# Side-chain substitutions in an antibody against a DUF1883 protein

An isoleucine on a strand of the target offers a greasy spot in an otherwise largely polar site. The target is a DUF1883 domain-containing protein from Gammaproteobacteria, and the binder is an antibody Fv. All structures and binding outcomes here are computed, not measured.

Target: MKFTHYDLGILIKNQVVEVSLSGNAANVYLMESRHFQEYKKARKRFGIGGLMMHTPVRLIVPHSGHWLVTLDFGGFIGKVDSNVKVYPANTSIEL

Starting design: VH: DVQLQESGPSLVKPSQTLSLTCSVTGDSKDIRVWSWIRKFPGNRLEYMGYVSYDGYTYYNPSLKSRISITRDTSKNQYYLDLNSVTTEDTATYYCANIDFDYWGQGTLVTVSA VL: DIVLTQSPATLSVTPGNSVSLSCRASQSVYNQLHWYQQKSHESPRLLIKFASESVSGIPSRFSGSGSGTDFTLSINSVETEDFGMYFCQQILKYPYTFGGGTKLEIK

A model of the two together, with the target as the first chain:
Amino acid sequence: MKFTHYDLGILIKNQVVEVSLSGNAANVYLMESRHFQEYKKARKRFGIGGLMMHTPVRLIVPHSGHWLVTLDFGGFIGKVDSNVKVYPANTSIEL
Amino acid sequence: DVQLQESGPSLVKPSQTLSLTCSVTGDSKDIRVWSWIRKFPGNRLEYMGYVSYDGYTYYNPSLKSRISITRDTSKNQYYLDLNSVTTEDTATYYCANIDFDYWGQGTLVTVSA
Amino acid sequence: DIVLTQSPATLSVTPGNSVSLSCRASQSVYNQLHWYQQKSHESPRLLIKFASESVSGIPSRFSGSGSGTDFTLSINSVETEDFGMYFCQQILKYPYTFGGGTKLEIK
């Protein structure tokens, strides 16, 4: 039931969503706003992502639209500090 | 593929509301955000704003309280309302997707007493 | 707002020659810049996306280069169908903004 989310607004195709985690591993998903209701209600994770143990995680926006990032522990007790950055489409984000 | 077509009046009087419709046909299910752009006499282009399929909007601050962009997803139509027009709102109005690879043909709106 | 300054305002060219059109941004837009062609009584046509990416259906004589604040659209061996207006657009920040355009005309 407990989760963290970031409403990223309108993103364009090929923008890069970078999620940084500190603490426990978490389920991290980039999902379209139309699927967020099912995530809240039934924890259905329609989108891009999975269980993430390594940070940062980079998720590519597959088409322009309204996107969110969700983080949860799948019903386990855990703690994570998170940060989300969005980079322009079709840019290199390597340091 | 995807086609966009603007429709509405070609002549509007000052102080009235300019209302335009963007009708979208073809396979548009992957296009979720729709923009309005206008081109003034003298070739100046202005991005006016967008509406998403679930109703989120952005409006250019230059137009702020005068502009409204709405949609009817069951008709696949997207609407522009611009209130309190002046002769300076005379322009060709276009709809486009947010990626700008699909544009309507444009419709000239003249604001004249 | 990010200002885009296009130069020259008008460029006269004999068909068969090559040209370069300039777009300069008031602040860095990275590669977040598109180029458009617009002929009389037509809608804008996307030519180049993200500064240098090709667009399907656009002749290979069109190419783009640059990043940050200085961008160039190149037309190799201009054809008579290429005459018209050319615009750059930044898509980094809302409101998206356009340059003032370059008119390409026959010499």

The prefixes H: and L: mark the antibody's heavy and light chains, each numbered sequentially, and target residues have no prefix. Initially, the heavy chain covers that isoleucine, Ile10, along with Ile12, Glu32, Ser33 and the stretch from His63 to His66. The light chain meets the loop from Pro88 to Asn90.

## Trial 1: arginine in place of L:Tyr94

Benchmarked against the starting design, this variant ranks higher for predicted binding. The CDR-L3 tyrosine only grazes Ile10, and arginine has no lasting target contact. However, H:Asp54 now rests against His66, and H:Tyr56 against Gly9 and Ile10, so the benefit may be indirect. The substitution is kept.

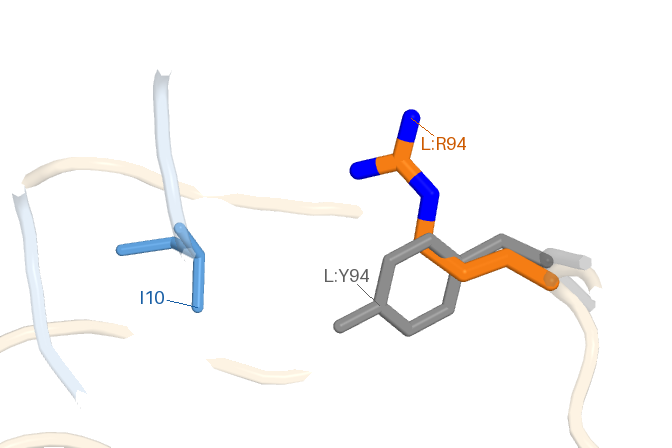
Arginine in place of L:Tyr94 near Ile10, with the old side chain gray, the new one orange and target residues blue. Only one of the repeated predictions is pictured each time, with dashes for its possible hydrogen bonds; the discussion ignores those that don't recur across predictions.

## Trial 2: methionine in place of H:Tyr56

The predicted effect is much weaker binding. The CDR-H2 tyrosine lies across Gly9, Ile10 and His66, whereas the methionine variant cannot be placed reliably on the target. A flexible chain may replace the broad ring poorly in these surroundings, and tyrosine stays for now.

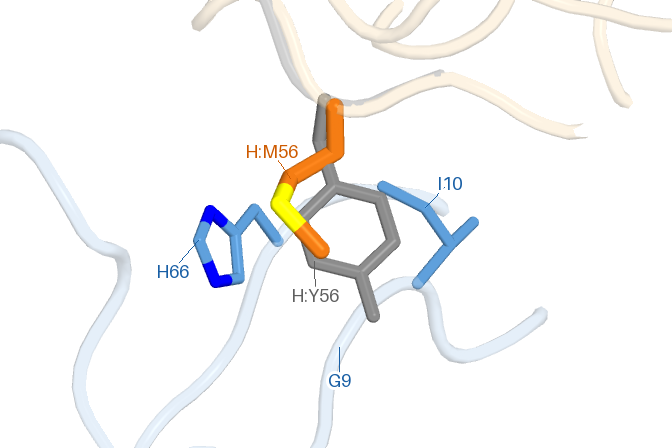
Methionine in place of H:Tyr56, overlaid on the earlier pose beside Gly9, Ile10 and His66.

## Trial 3: aspartate in place of L:Glu53

The complex is predicted to hold together about as tightly as the best design so far. Both CDR-L2 carboxylates hydrogen-bond to Asn90, suggesting that either length serves. Glutamate stays.

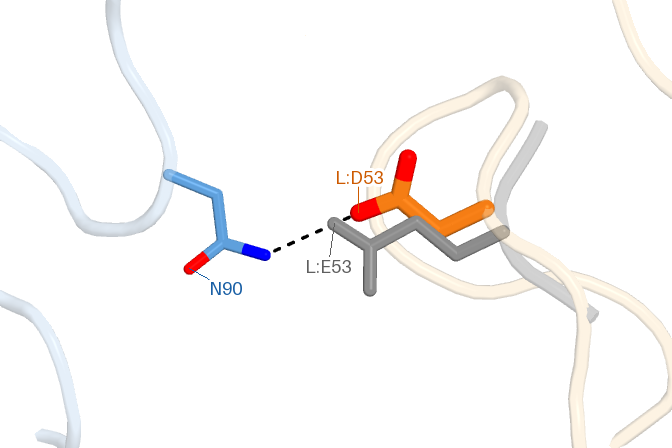
Aspartate in place of L:Glu53, with Asn90.

## Trial 4: glutamate in place of H:Lys29, alanine in place of H:Ser52, methionine in place of H:Tyr56

Together, these are predicted to enhance affinity. H:29 has no persistent target contact in either form, and H:52 only brushes Ile10 before and after. Methionine lies against Ile10 and His66 but misses Gly9.

Methionine fared badly alone, so its effect seems to depend on its companions, though no single substitution can take the credit. All three carry forward.

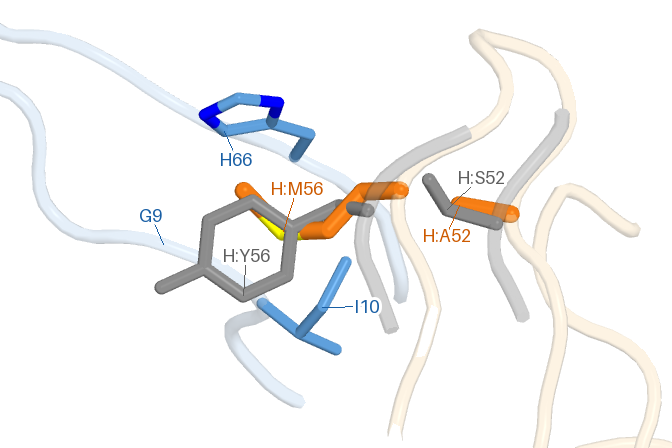
Methionine in place of H:Tyr56 and alanine in place of H:Ser52, with Gly9, Ile10 and His66.

## Trial 5: histidine in place of H:Arg32

Against the best design so far, this variant ranks lower for predicted binding. The CDR-H1 arginine forms a salt bridge with Glu32 and touches His63 and Gly65. Histidine keeps His63 and hydrogen-bonds to Glu32, but loses the salt bridge and Gly65. Arginine's charge and reach apparently outweigh its closeness to the like-charged Arg34, and it stays.

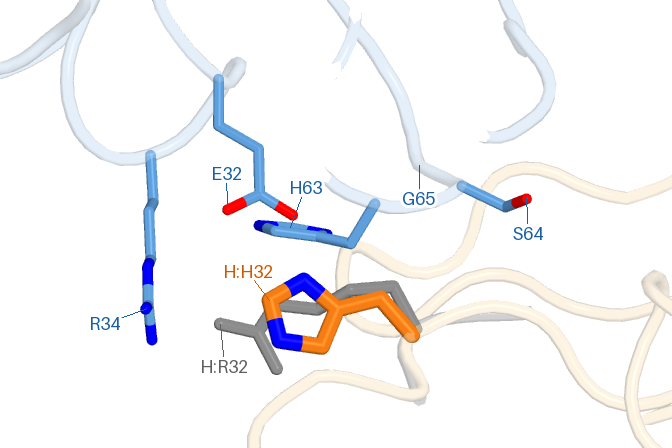
Histidine in place of H:Arg32, with Glu32, Arg34, His63, Ser64 and Gly65.

## Trial 6: aspartate in place of H:Tyr53

Binding is expected to get stronger. Neither side chain at this CDR-H2 position stays in touch with the target, so the contacts do not explain the gain. Aspartate joins the best design so far.

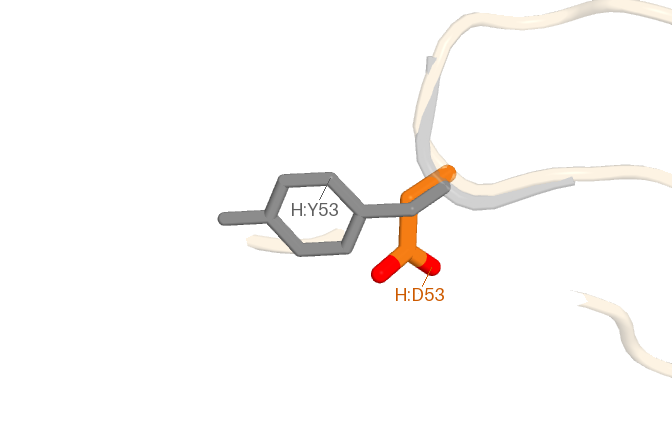
Aspartate in place of H:Tyr53, with no target residue close enough to draw.

## Trial 7: glutamate in place of H:Asp99

The modelled complex binds less tightly than the best design so far. Both CDR-H3 side chains hydrogen-bond to Ser64, which H:Arg32 now touches too. With charge and bond preserved, the extra length is the probable cost. Aspartate stays.

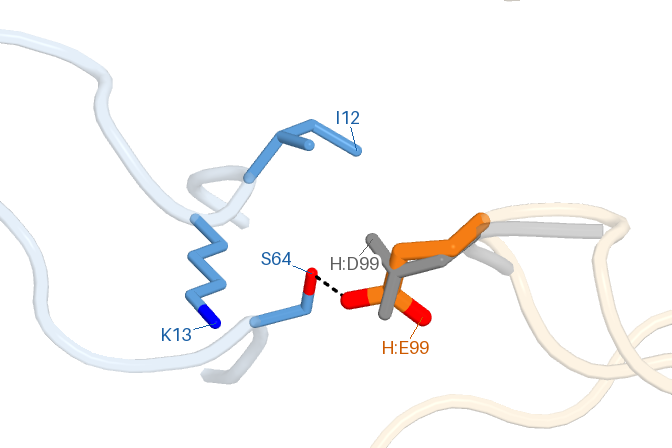
Glutamate in place of H:Asp99, with Ile12, Lys13 and Ser64.

## Trial 8: glycine in place of H:Asp54, leucine in place of H:Ile98, tyrosine in place of L:Glu53

This combination is predicted to reduce affinity sharply. Glycine gives up hydrogen bonds to Ser33 and His66. Leucine only skims Ile10, Ile12 and Ser64, where isoleucine sits firmly against Ile12. Tyrosine touches Asn90 without the hydrogen bond, and H:Arg32 leaves Gly65. Any of these losses could contribute, and none of the substitutions is kept.

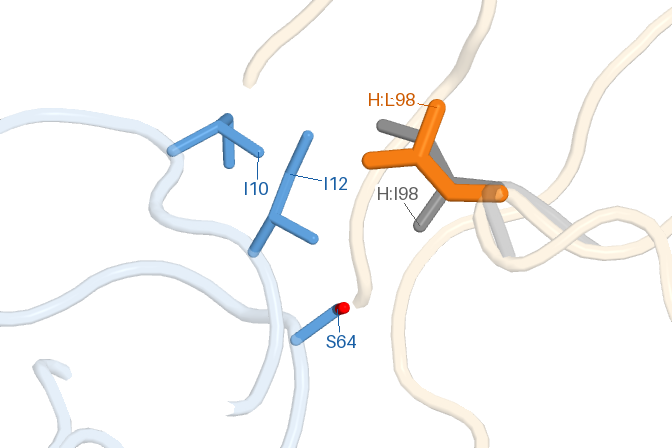
Leucine in place of H:Ile98, with Ile10, Ile12 and Ser64.

## Trial 9: alanine in place of H:Val33

This variant ranks far below the best design so far for predicted binding. The CDR-H1 valine nestles against Ile10, which alanine scarcely reaches. Lost hydrophobic packing probably outweighs a new contact between H:Arg32 and Glu32. Valine stays.

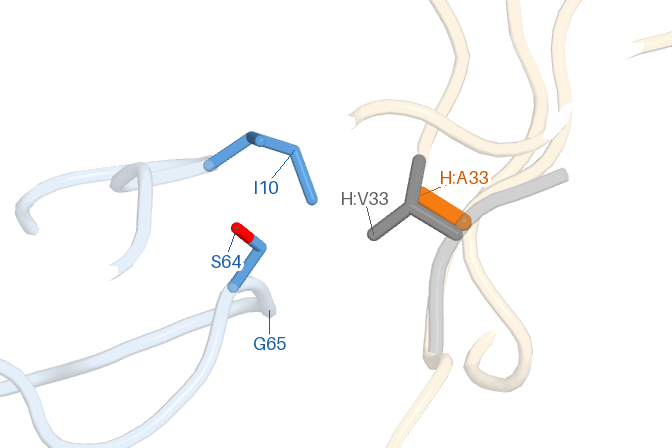
Alanine in place of H:Val33, with Ile10, Ser64 and Gly65.

## Trial 10: alanine in place of H:Ile98

The expected result is much weaker binding. Firm contact with Ile12 fades to glancing ones with Ile10, Ile12 and Ser64, and the antibody shifts. H:Tyr50 gains a hydrogen bond to His66 and H:Met56 touches Ser33, but H:Asp54 loses His66 and approaches the like-charged Glu32. Isoleucine seems to anchor the pose, and it stays.

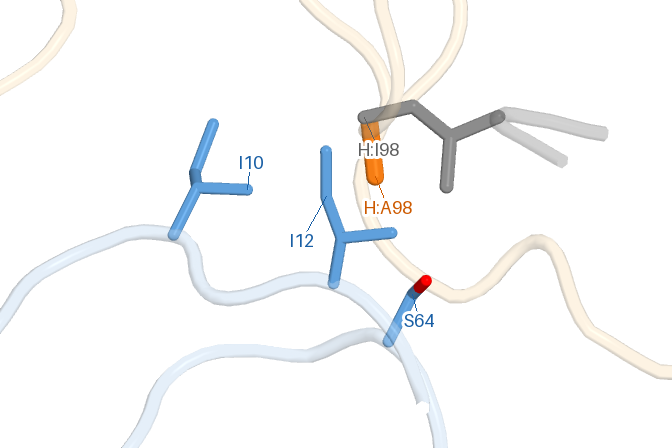
Alanine in place of H:Ile98, with Ile10, Ile12 and Ser64.

## Trial 11: threonine in place of H:Asp99

The complex is predicted to be far less tight than the best design so far. No dependable pose emerges, so the fate of the Ser64 bond is unknown. Neutral, branched threonine may mimic the carboxylate poorly, and it is dropped.

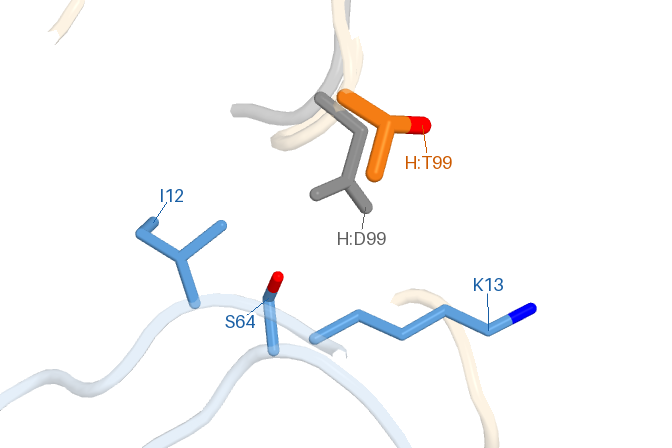
Threonine in place of H:Asp99, overlaid on the earlier pose beside Ile12, Lys13 and Ser64.

## Trial 12: glutamine in place of H:Asp99

This is predicted to be an affinity-reducing change. Like glutamate, glutamine keeps the Ser64 hydrogen bond while H:Arg32 gains contact with that serine. Both longer side chains fall behind, charged or not, suggesting that geometry matters. Aspartate remains.

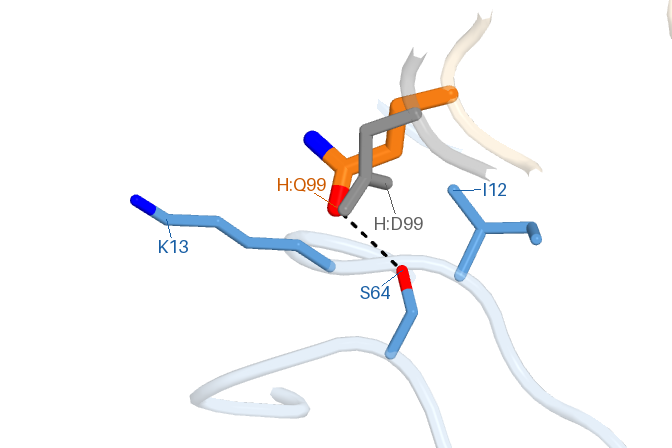
Glutamine in place of H:Asp99, with Ile12, Lys13 and Ser64.

## Trial 13: asparagine in place of H:Val33

Benchmarked against the best design so far, this variant ranks far lower for predicted binding. Asparagine trades the Ile10 contact for a hydrogen bond to the Ser64 backbone. Meanwhile H:Arg32 loses His63 and Gly65, H:Ile98 loses Ile12, and H:Asp53 nears the like-charged Glu32. As with alanine, leaving Ile10 appears costly, so valine remains.

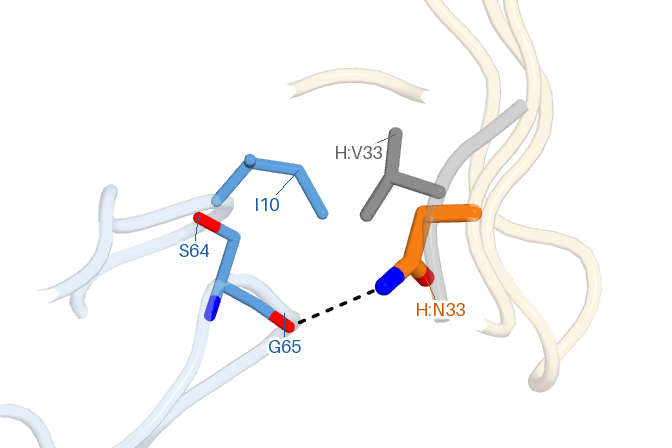
Asparagine in place of H:Val33, with Ile10, Ser64 and Gly65.

## Trial 14: glutamate in place of H:Asp30

Binding is expected to be neither much stronger nor much weaker. The CDR-H1 aspartate leans on His63, while glutamate only brushes His63 and Ser64. Close contact here appears dispensable, but aspartate stays.

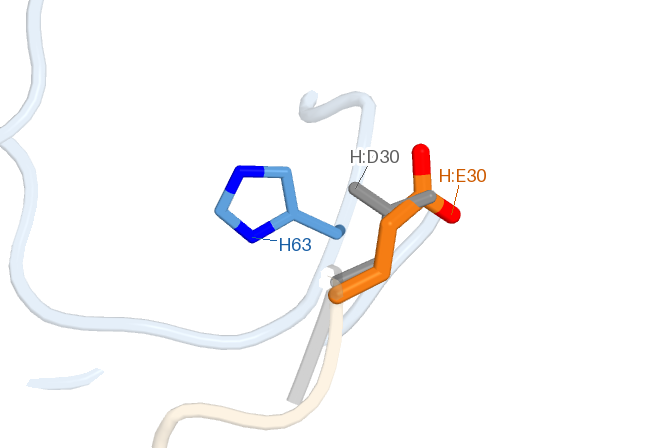
Glutamate in place of H:Asp30, with His63.

## Trial 15: leucine in place of H:Tyr50

The modelled complex binds far less tightly than the best design so far. The CDR-H2 tyrosine presses against Ile10, whereas the leucine variant has no reliable placement. Hydrophobicity alone seems insufficient, perhaps because leucine lacks the ring's shape and reach. Tyrosine stays.

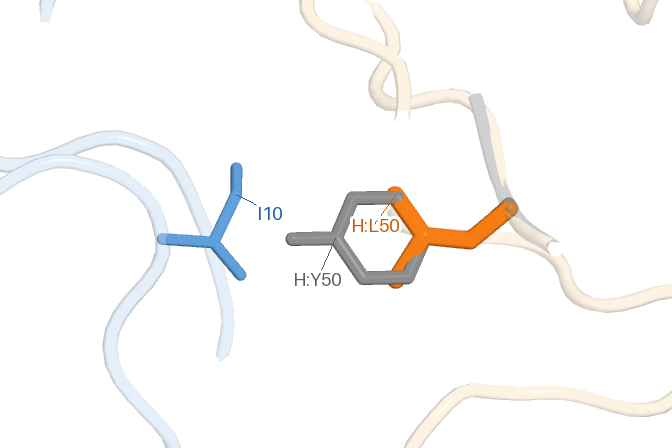
Leucine in place of H:Tyr50, overlaid on the earlier pose beside Ile10.

## Trial 16: tyrosine in place of L:Gln32

This change is predicted to reduce affinity greatly. Like the CDR-L1 glutamine, tyrosine touches Pro88 and hydrogen-bonds to the Ala89 backbone, and it adds packing against Gln15 and Ala89. Yet L:Asn31 and L:Phe50 both lose Asn90, and H:Arg32 gains packing against Glu32 but leaves Gly65. The ring may displace its neighbours, and glutamine stays.

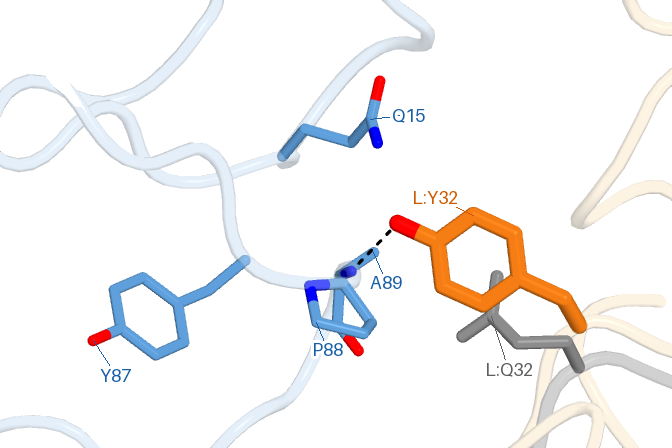
Tyrosine in place of L:Gln32, with Gln15, Tyr87, Pro88 and Ala89.

## Trial 17: methionine in place of H:Tyr50, serine in place of H:Asp54, methionine in place of L:Gln32

This variant ranks below the best design so far for predicted binding. H:Met50 still meets Ile10, and H:Ser54 keeps the hydrogen bond to His66 but not to Ser33. L:Met32 touches Ala89 but loses Pro88 and the backbone bond.

H:Val33, H:Ala52 and L:Tyr30 gain contacts, while L:Asn31 loses its bond to the Asn90 backbone, L:Phe50 leaves Ala89 and H:Arg32 leaves Gly65. The missing hydrogen bonds may matter, but the effects cannot be separated. The set is dropped.

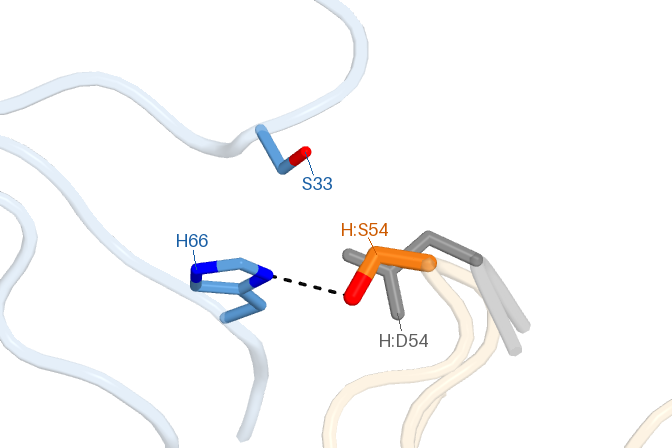
Serine in place of H:Asp54, with Ser33 and His66.

## Trial 18: leucine in place of H:Asp99, tyrosine in place of L:Asn31, tyrosine in place of L:Phe50

The predicted effect is much weaker binding. The original residues respectively bond to Ser64, bond to the Asn90 backbone, and rest against Ala89 and Asn90. The variant yields no trustworthy pose. Leucine's side chain cannot hydrogen-bond, but either tyrosine could also be responsible. None is kept.

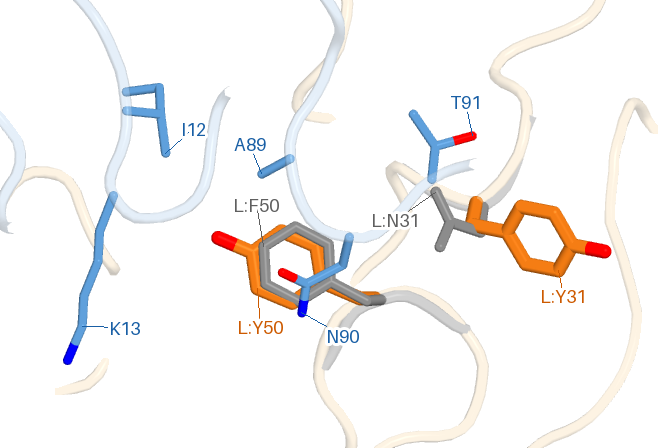
Tyrosines in place of L:Phe50 and L:Asn31, overlaid on the earlier pose beside Ile12, Lys13, Ala89, Asn90 and Thr91.

## The final design

The best design overall comes from trial 6 and carries H:Glu29, H:Ala52, H:Asp53, H:Met56 and L:Arg94. It is predicted to bind far better than the start, with a confidently modelled interface in which H:Met56 reaches Gly9 as well as Ile10 and His66.

Final design: VH: DVQLQESGPSLVKPSQTLSLTCSVTGDSEDIRVWSWIRKFPGNRLEYMGYVADDGMTYYNPSLKSRISITRDTSKNQYYLDLNSVTTEDTATYYCANIDFDYWGQGTLVTVSA VL: DIVLTQSPATLSVTPGNSVSLSCRASQSVYNQLHWYQQKSHESPRLLIKFASESVSGIPSRFSGSGSGTDFTLSINSVETEDFGMYFCQQILKRPYTFGGGTKLEIK

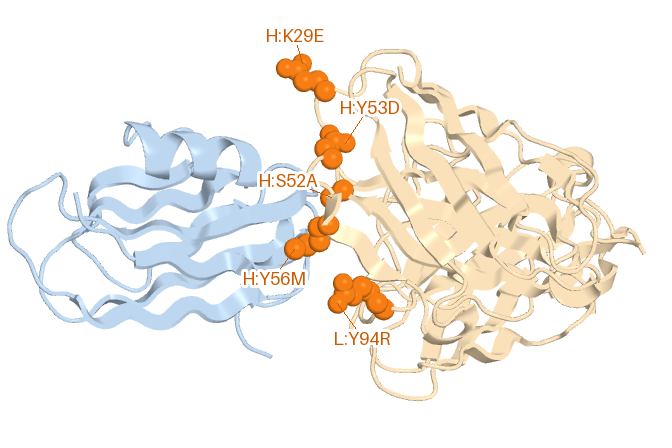
The final complex, with the target pale blue, the binder pale orange and side chains that differ from the start as orange spheres.

## What this target wants from a binder

The predictions favor well-fitted hydrophobic cover for the target's isoleucines: H:Val33 and H:Tyr50 against Ile10, and H:Ile98 against Ile12. H:Met56 suits this patch only in the company of other substitutions.

Among polar contacts, they favor arginine at H:32 for Glu32, short aspartate at H:99 for Ser64, and glutamine at L:32 for the Ala89 backbone. Either carboxylate serves at L:53 opposite Asn90. H:Asp54, L:Asn31 and L:Phe50 look worth keeping, though they were changed only in groups.

The predictions disfavor shrinking H:33 or H:98, making H:33 polar, lengthening H:99 and putting a bulky ring at L:32. They favor leaving these central contacts intact and varying positions with little or no target contact, such as H:53 and L:94.